User: What is the target?

Expert: It is the VOC domain of biphenyl-2,3-diol 1,2-dioxygenase from Sphingomonas paucimobilis. The site combines strand and helix surfaces with neighboring loops.

User: The starting binder is a 66-residue minibinder, and these are the sequences.

Target: ELGYLGLTVTNLDAWRSYAAEVAGMEIVDEGEGDRLYLRMDQWHHRIVLHASDSDDLAYLGWRVADPVEFDAMVAKLTAAGISLTVASEAEARERRVLGLAKLADPGGNPTEIFYG

Starting binder: LPFFRPIRSKADVDAFVDEFDEPPGALEALLFLNFHLQGPPEEFSPEELERHRELFRHLRERLRRR

Predicted starting complex, target first:
Amino acid sequence: ELGYLGLTVTNLDAWRSYAAEVAGMEIVDEGEGDRLYLRMDQWHHRIVLHASDSDDLAYLGWRVADPVEFDAMVAKLTAAGISLTVASEAEARERRVLGLAKLADPGGNPTEIFYG
Amino acid sequence: LPFFRPIRSKADVDAFVDEFDEPPGALEALLFLNFHLQGPPEEFSPEELERHRELFRHLRERLRRR
């Protein structure tokens, strides 16, 4: 299932205002300056806004249930010839997840698989 | 992109909800993405912003009924 998505934005403050006032979402600002987390349910966030020089989709994050399913999915994708990278602990903490792998789907869209 | 079709009406929202079997919060995030891809907030007219508000409201009402 879809867990979260990341977006690049050229004007973080404009999108912050849009998220709060138009979309009705909670802003979770942890003082990092270059990103904001948007929350709309019991998960820490569903959207990460990243300050950048472009306005685009940065990634889609797909949840698997646990480390066993994560390892199985990584093995399956690798056997199918899909290139993926298991993310560092620092990147996983940035996503607020326990485990993270990064890849591109068959259409070339940036995709992440995670648990936790 | 699996979610690329622009969403502009309540009927578009209903079709979107019927097409995807995702959690309610994920559907809200995907609607946000759909509007993000349509342009930066500075370029939306007041009428478009009000439509976005109505569509988010409609999405939430639709999800509460299922």

How does it sit?

Expert: Its second helix lies along hydrophobic target residues, including Leu5, Leu7, Trp15 and Ile47, while the following loop and third helix meet target Tyr18 and its neighbors. All structures and binding changes here are a model's predictions, not observations. Each candidate mutates the binder and is compared with the current lead, initially the starting design.

User: What happens with Phe3 to Tyr? This loop residue has no lasting target contact.

Expert: Predicted binding is unchanged. Tyr3 also stays clear of the target, so its hydroxyl apparently finds no partner there. The mutation is not kept.

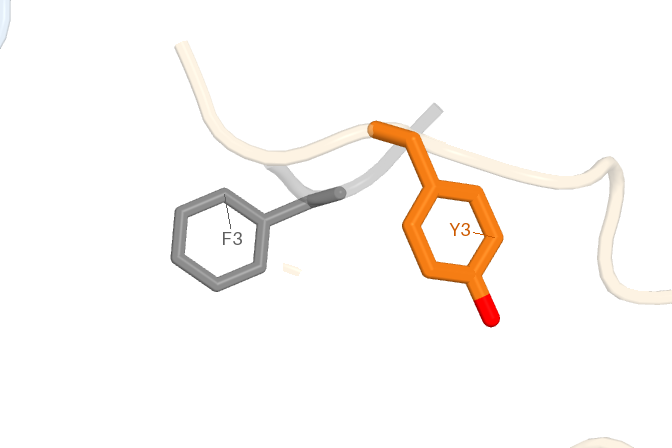
Binder Phe3 to Tyr, with the old side chain gray and the new one orange; target residues, blue in other close-ups, are too distant to be drawn. Only one of the repeated predictions is pictured each time, with dashes for its possible hydrogen bonds; some don't hold up in repeat predictions, and the text doesn't count them.

User: What about Ala26 to Asn in the second helix, with Arg53 to Glu in the third? They touch target Leu2 and Val22, respectively.

Expert: The pair is predicted to be neutral and is not kept. Both contacts survive, and Asn26 adds hydrogen bonds to target Arg46 and the Leu2 backbone. Binder Glu22 loses its own bond to that backbone, however, so gains and losses may cancel.

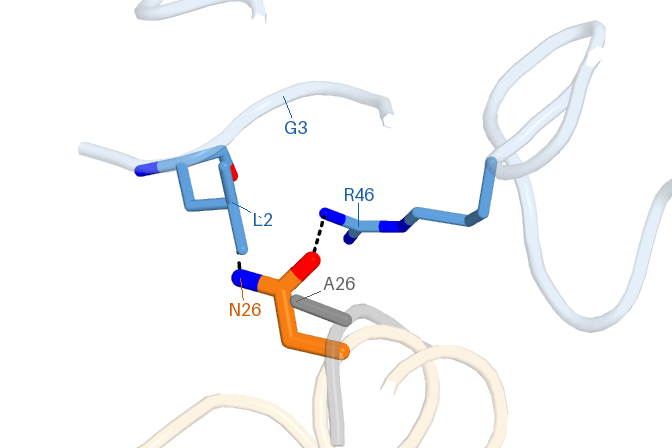
Ala26 to Asn, beside target Leu2, Gly3 and Arg46.

User: Leu33, in the second helix, rests against target Leu5 and Leu57. How does Leu33 to Phe fare?

Expert: The calculation shows no preference, so leucine stays. The ring keeps target Leu57 and trades Leu5 for Leu7, exchanging one hydrophobic contact for a similar one.

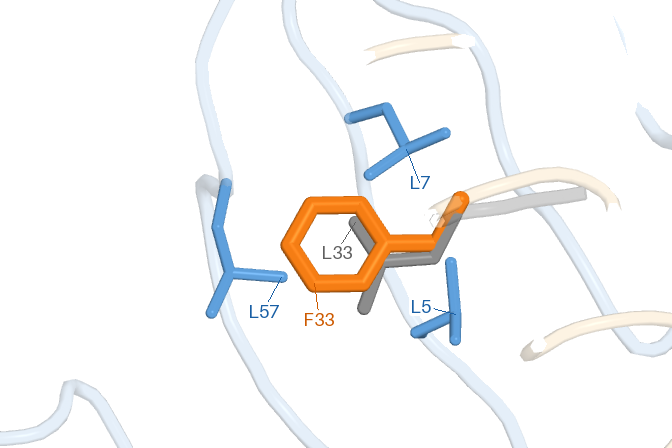
Leu33 to Phe, with target Leu5, Leu7 and Leu57.

User: And Leu33 to His, combined with Leu49 to Val? Leu49, in the third helix, touches target Tyr18.

Expert: Predicted binding is unchanged, and the current lead stays. His33 reaches target Leu5, Leu7 and Leu57, while Val49 shifts to Val22. The leucine patch seems to accept even a fairly polar ring.

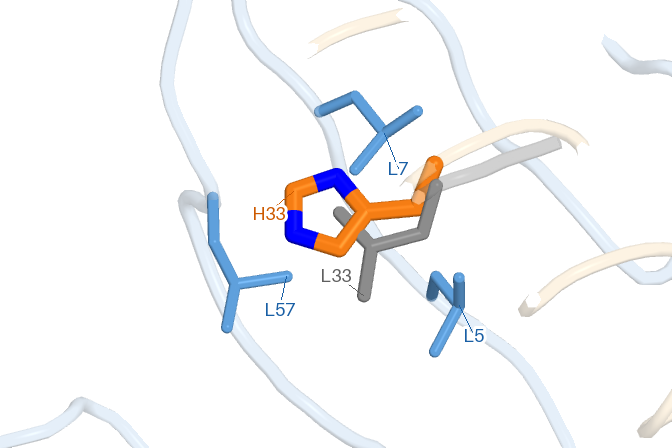
Leu33 to His, among target Leu5, Leu7 and Leu57.

User: What about Leu33 to Met with Leu37 to Phe? Leu37, further along that helix, has no stable contact.

Expert: This candidate is predicted to be neutral and is set aside. Met33 meets target Leu5 and Leu7, and Phe37 reaches Asp56 and Leu57, while binder Glu42 loses target Asn11. Position 33 appears to accommodate several shapes without favoring one.

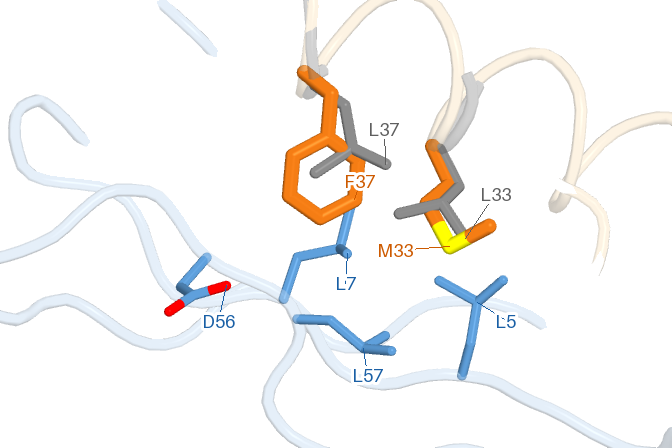
Leu33 to Met and Leu37 to Phe, with target Leu5, Leu7, Asp56 and Leu57.

User: How about Pro23 to Asp with Phe35 to Met? Pro23, in a loop, touches target Glu1, and Phe35, in the second helix, only grazes Trp15 and Tyr18.

Expert: This candidate is predicted to bind more tightly and becomes the current lead. Asp23 forms a salt bridge with target Arg46, despite lying near the like-charged Asp41, and Met35 settles against Tyr18. Either the charge pairing or methionine's flexible fit could be responsible, since they arrive together.

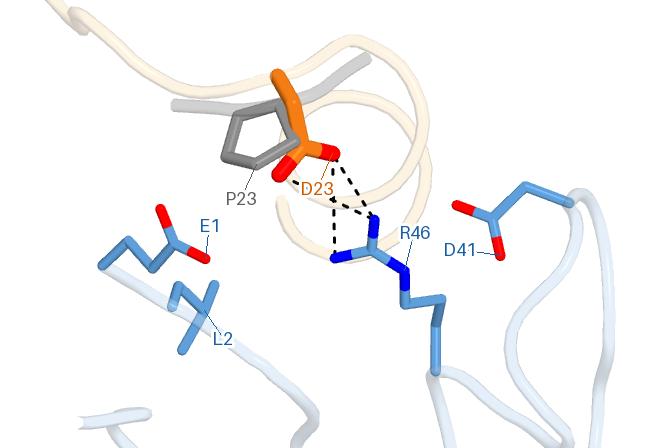
Pro23 to Asp, near target Glu1, Leu2, Asp41 and Arg46.

User: What of Glu28 to Thr with Phe32 to Tyr, both in the second helix? Glu28 touches target Met40, and Phe32 fills a pocket including Leu7, Trp15, Tyr18, Met25, Leu38 and Ile47.

Expert: The pair is disfavored by the calculation and is dropped. Thr28 still touches target Met40, and Tyr32 keeps the pocket contacts while hydrogen bonding to the Trp15 backbone, so the contacts do not explain the result. Burying a hydroxyl can be costly, and threonine suits helices less well than glutamate, but neither effect is isolated.

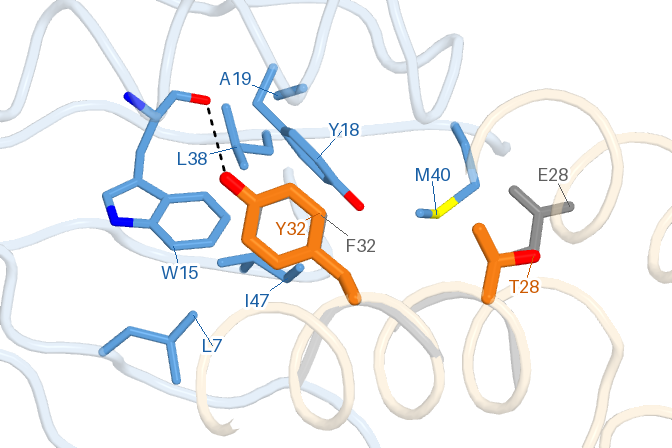
Phe32 to Tyr and Glu28 to Thr, with target Leu7, Trp15, Tyr18, Ala19, Leu38, Met40 and Ile47.

User: Glu42, in a loop, touches and hydrogen bonds to target Asn11. What does Glu42 to Ala do?

Expert: It is predicted to be neutral, and Glu42 is retained. Alanine loses the contact altogether, suggesting that the bond contributes little, as is common where water can substitute for a partner.

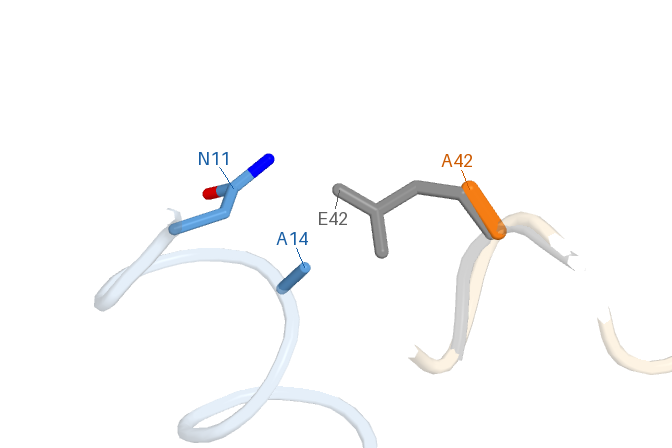
Glu42 to Ala, near target Asn11 and Ala14.

User: And Phe4 to Leu with Pro40 to Thr, both in loops? Phe4 has no lasting contact, and Pro40 just brushes target Trp15.

Expert: Predicted binding is improved, making this the current lead. Leu4 remains away from the target, and Thr40 only skims Trp15 and Asp55. The contacts offer no clear explanation; an effect on the binder's own conformation is possible.

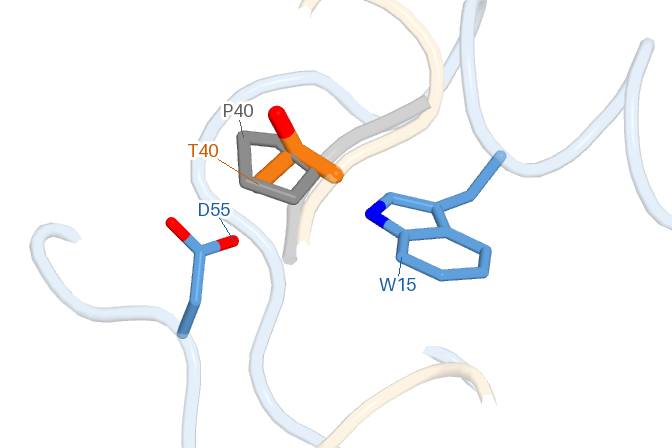
Pro40 to Thr, near target Trp15 and Asp55.

User: What about Leu1 to Ser? In the current lead, this terminal residue lies against target Leu60 and Asn109, and its backbone hydrogen bonds to Asn109.

Expert: The mutation is favored by the calculation and is carried forward. Ser1 has no persistent target contact, so new interactions do not account for the gain. Perhaps a small polar residue lets the terminus sit comfortably in solvent.

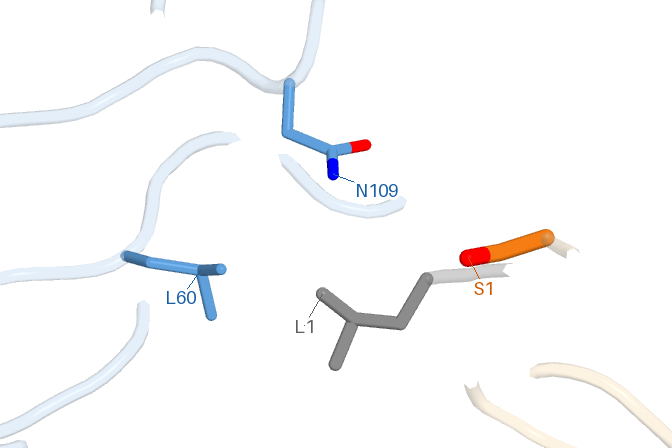
Leu1 to Ser, with target Leu60 and Asn109.

User: How do Gly25 to Arg and His36 to Phe fare in the second helix? Gly25 grazes target Met40, Asp41 and Arg46. His36 touches Leu7, Trp15, Asp55 and Asp56 and hydrogen bonds to the Thr8 backbone.

Expert: This candidate is predicted to bind more weakly and is dropped. Arg25 meets target Asp41, and Phe36 adds Val9 but cannot make the Thr8 bond. Binder Glu28 and Ala29 lose target Met40 and Leu5. Arginine's bulk may disturb the start of the helix, though the lost bond could also matter.

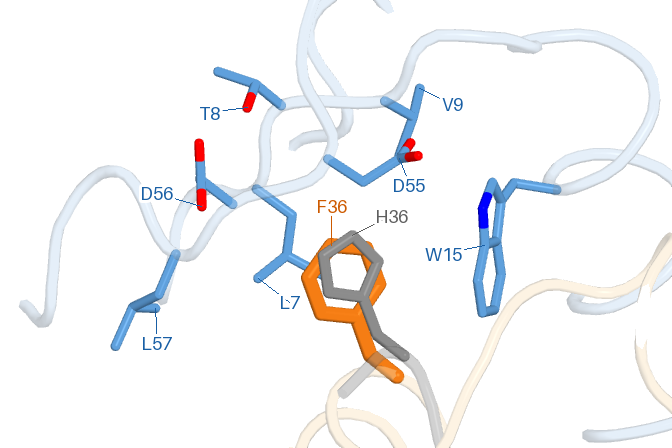
His36 to Phe, with target Leu7, Thr8, Val9, Trp15, Asp55, Asp56 and Leu57.

User: What about Arg53 to Tyr with Phe56 to Leu, in the third helix? Arg53 touches target Val22 and hydrogen bonds to the Glu21 backbone; Phe56 touches Ala23.

Expert: Predicted binding is unchanged, so neither is adopted. The Glu21 bond disappears, but Tyr53 and Leu56 preserve the contacts with target Val22 and Ala23. Simple nonpolar contact may be enough here.

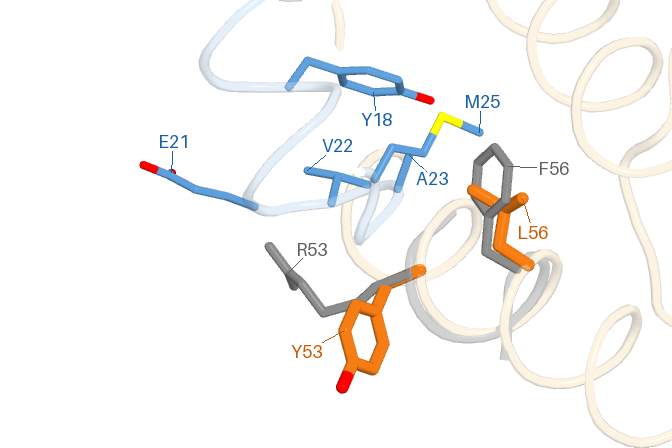
Phe56 to Leu and Arg53 to Tyr, with target Tyr18, Glu21, Val22, Ala23 and Met25.

User: And Ala26 to Glu with Phe32 to Val? Ala26 sits against target Leu2, and Phe32 occupies the hydrophobic pocket.

Expert: The pair is predicted to be deleterious and is discarded. Val32 retains only target Trp15, Met25 and Ile47, probably leaving the pocket underfilled. Glu26 hydrogen bonds to the target Leu2 backbone but brings negative charge near Glu1, so either mutation could contribute.

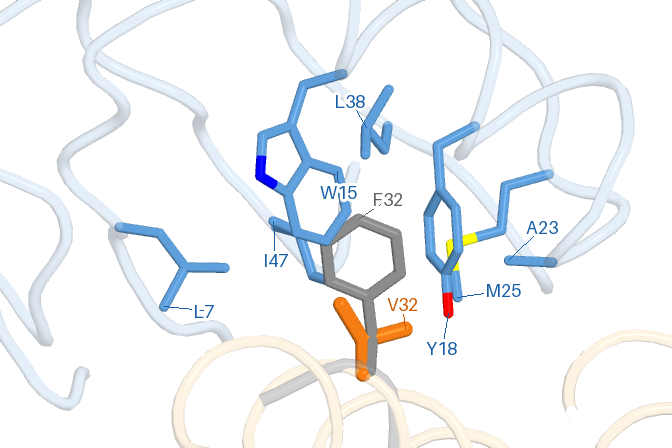
Phe32 to Val, amid target Leu7, Trp15, Tyr18, Ala23, Met25, Leu38 and Ile47.

User: In the loop after the second helix, Pro41 touches target Ala14, Trp15 and Tyr18, and Phe44 touches Tyr18. What happens with Pro41 to Phe and Phe44 to Val?

Expert: Predicted binding is reduced, so the current lead stays. Phe41 keeps the target's aromatic residues but loses Ala14, and Val44 makes no lasting contact. The loop may need proline's rigidity, a longer side chain at 44, or both.

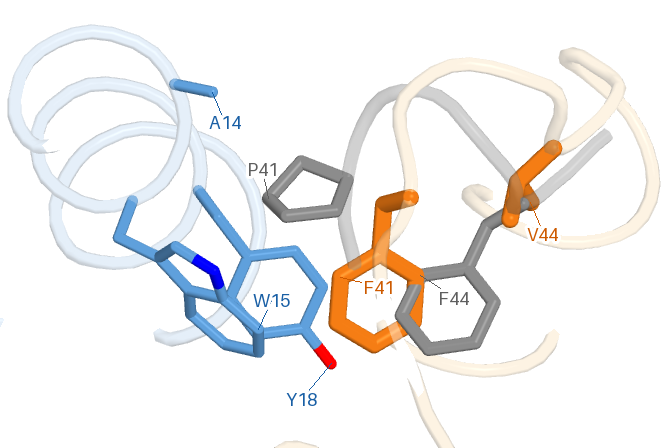
Pro41 to Phe and Phe44 to Val, beside target Ala14, Trp15 and Tyr18.

User: What of Glu22 to His with Leu49 to Met? Glu22, in a loop, hydrogen bonds to the target Leu2 backbone, and Leu49 touches Tyr18.

Expert: This candidate is predicted to be neutral and is not kept. His22 trades the bond for contact with target Trp62, and Met49 still meets Tyr18. Both look like roughly even exchanges.

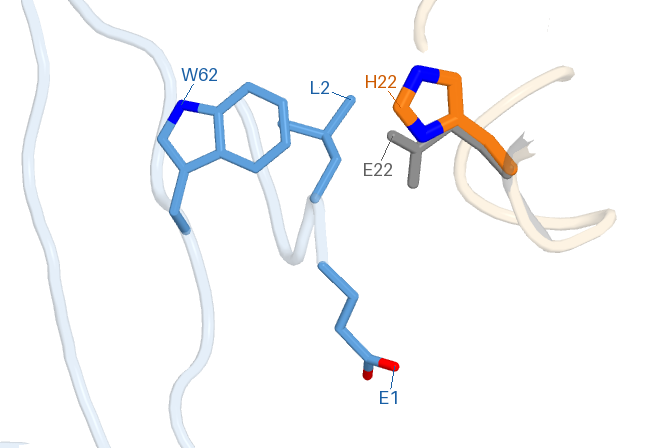
Glu22 to His, near target Glu1, Leu2 and Trp62.

User: How about Phe32 to Tyr with His36 to Phe? That changes the pocket residue and the one bonded to the target Thr8 backbone.

Expert: Predicted binding is unchanged, and neither is adopted. Tyr32 hydrogen bonds to the target Trp15 backbone, while Phe36 loses the Thr8 bond and gains Val9. Both rings seem tolerable, which casts suspicion on their earlier partners, Glu28 to Thr and Gly25 to Arg. Those are never tested alone, though, and the two rings might compensate for each other.

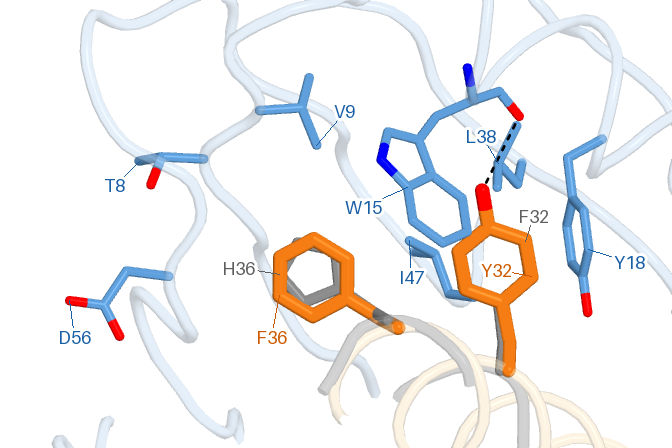
Phe32 to Tyr and His36 to Phe, with target Thr8, Val9, Trp15, Tyr18, Leu38, Ile47 and Asp56.

User: Phe44 touches target Tyr18, and His52, in the third helix, hydrogen bonds to it. What about Phe44 to Met with His52 to Asn?

Expert: The calculation favors neither version, so the current lead stands. Met44 keeps the contact and Asn52 keeps the bond, suggesting that each can do its predecessor's job.

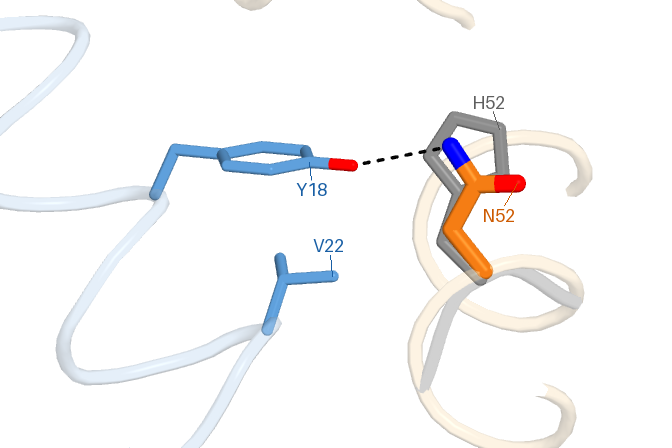
His52 to Asn, with target Tyr18 and Val22.

User: And Lys10 to Glu with Glu22 to Leu? Lys10, in the first helix, has no stable contact, while Glu22 bonds to the target Leu2 backbone.

Expert: They are predicted to be neutral together and are not kept. Neither new residue holds on to the target, again suggesting that the Glu22 bond is dispensable.

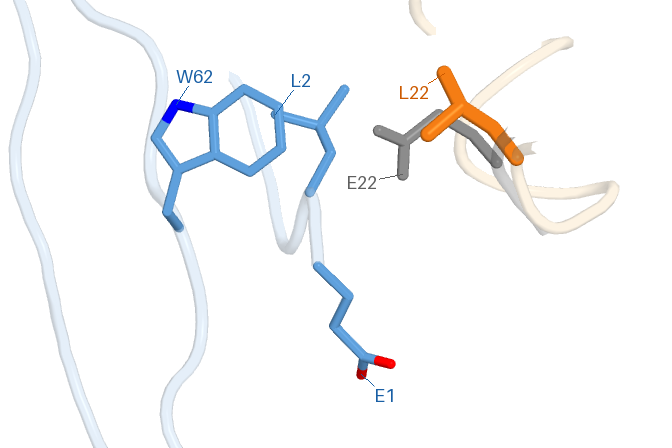
Glu22 to Leu, near target Glu1, Leu2 and Trp62.

User: What about Phe44 to Trp with Phe56 to Met? They touch target Tyr18 and Ala23, respectively.

Expert: Predicted binding is unchanged, and the current lead stays. Trp44 keeps target Tyr18 and adds Trp15, and Met56 keeps Ala23, while binder Met35 loses Tyr18. Extra bulk seems to rearrange contacts without a net benefit.

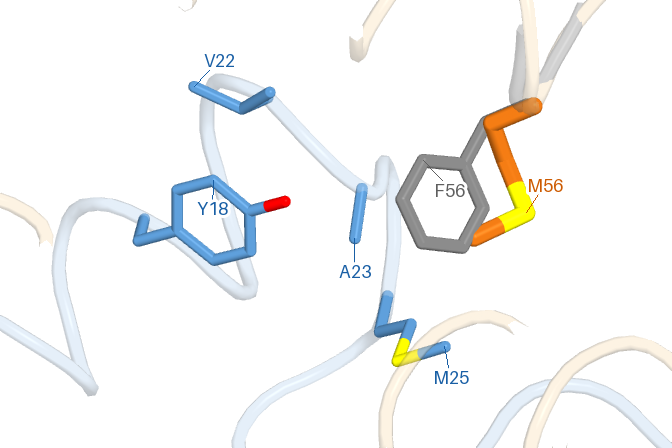
Phe56 to Met, with target Tyr18, Val22, Ala23 and Met25.

User: Which design is best overall, and what does this target want?

Expert: The best carries Leu1 to Ser, Phe4 to Leu, Pro23 to Asp, Phe35 to Met and Pro40 to Thr. Its predicted binding is greatly improved over the start, and its interface is modelled with confidence.

Final binder: SPFLRPIRSKADVDAFVDEFDEDPGALEALLFLNMHLQGTPEEFSPEELERHRELFRHLRERLRRR

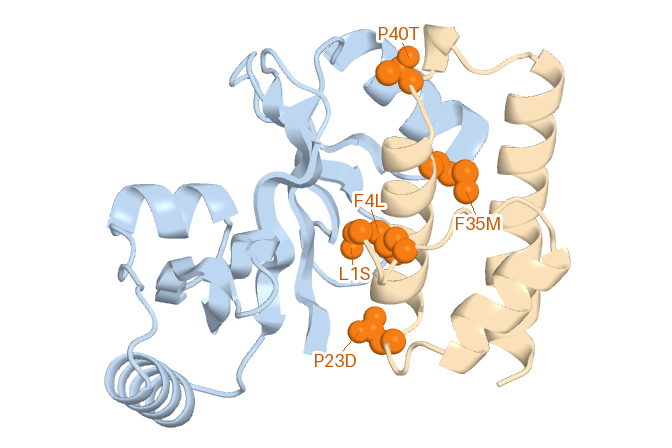
The final complex, with the target pale blue, the binder pale orange and the side chains that differ from the start as orange spheres.

The predictions favor a hydrophobic interface centered on the binder's second helix. Position 32 appears to need a large aromatic side chain for the pocket around target Leu7, Trp15, Met25 and Ile47. Beside it, position 33 accepts Leu, Phe, Met or His, and position 36 suits His or possibly Phe. Around target Trp15 and Tyr18, they favor Pro41 with a sizable hydrophobic residue at 44, supported by nonpolar residues at 49 and 56 and a hydrogen-bonding one at 52.

The predicted gains come from a small polar residue at position 1 and from two pairs: Asp23, facing target Arg46, with Met35, facing Tyr18; and Leu4 with Thr40. The hydrogen bonds from binder Glu22, Glu42 and Arg53 appear optional.

The combinations to avoid are Val32 with Glu26, Phe41 with Val44, Arg25 with Phe36, and Thr28 with Tyr32. Although these pairs leave individual causes uncertain, the predictions favor keeping the pocket filled, target Tyr18 covered, and Gly25 and Glu28 in place at the start of the second helix.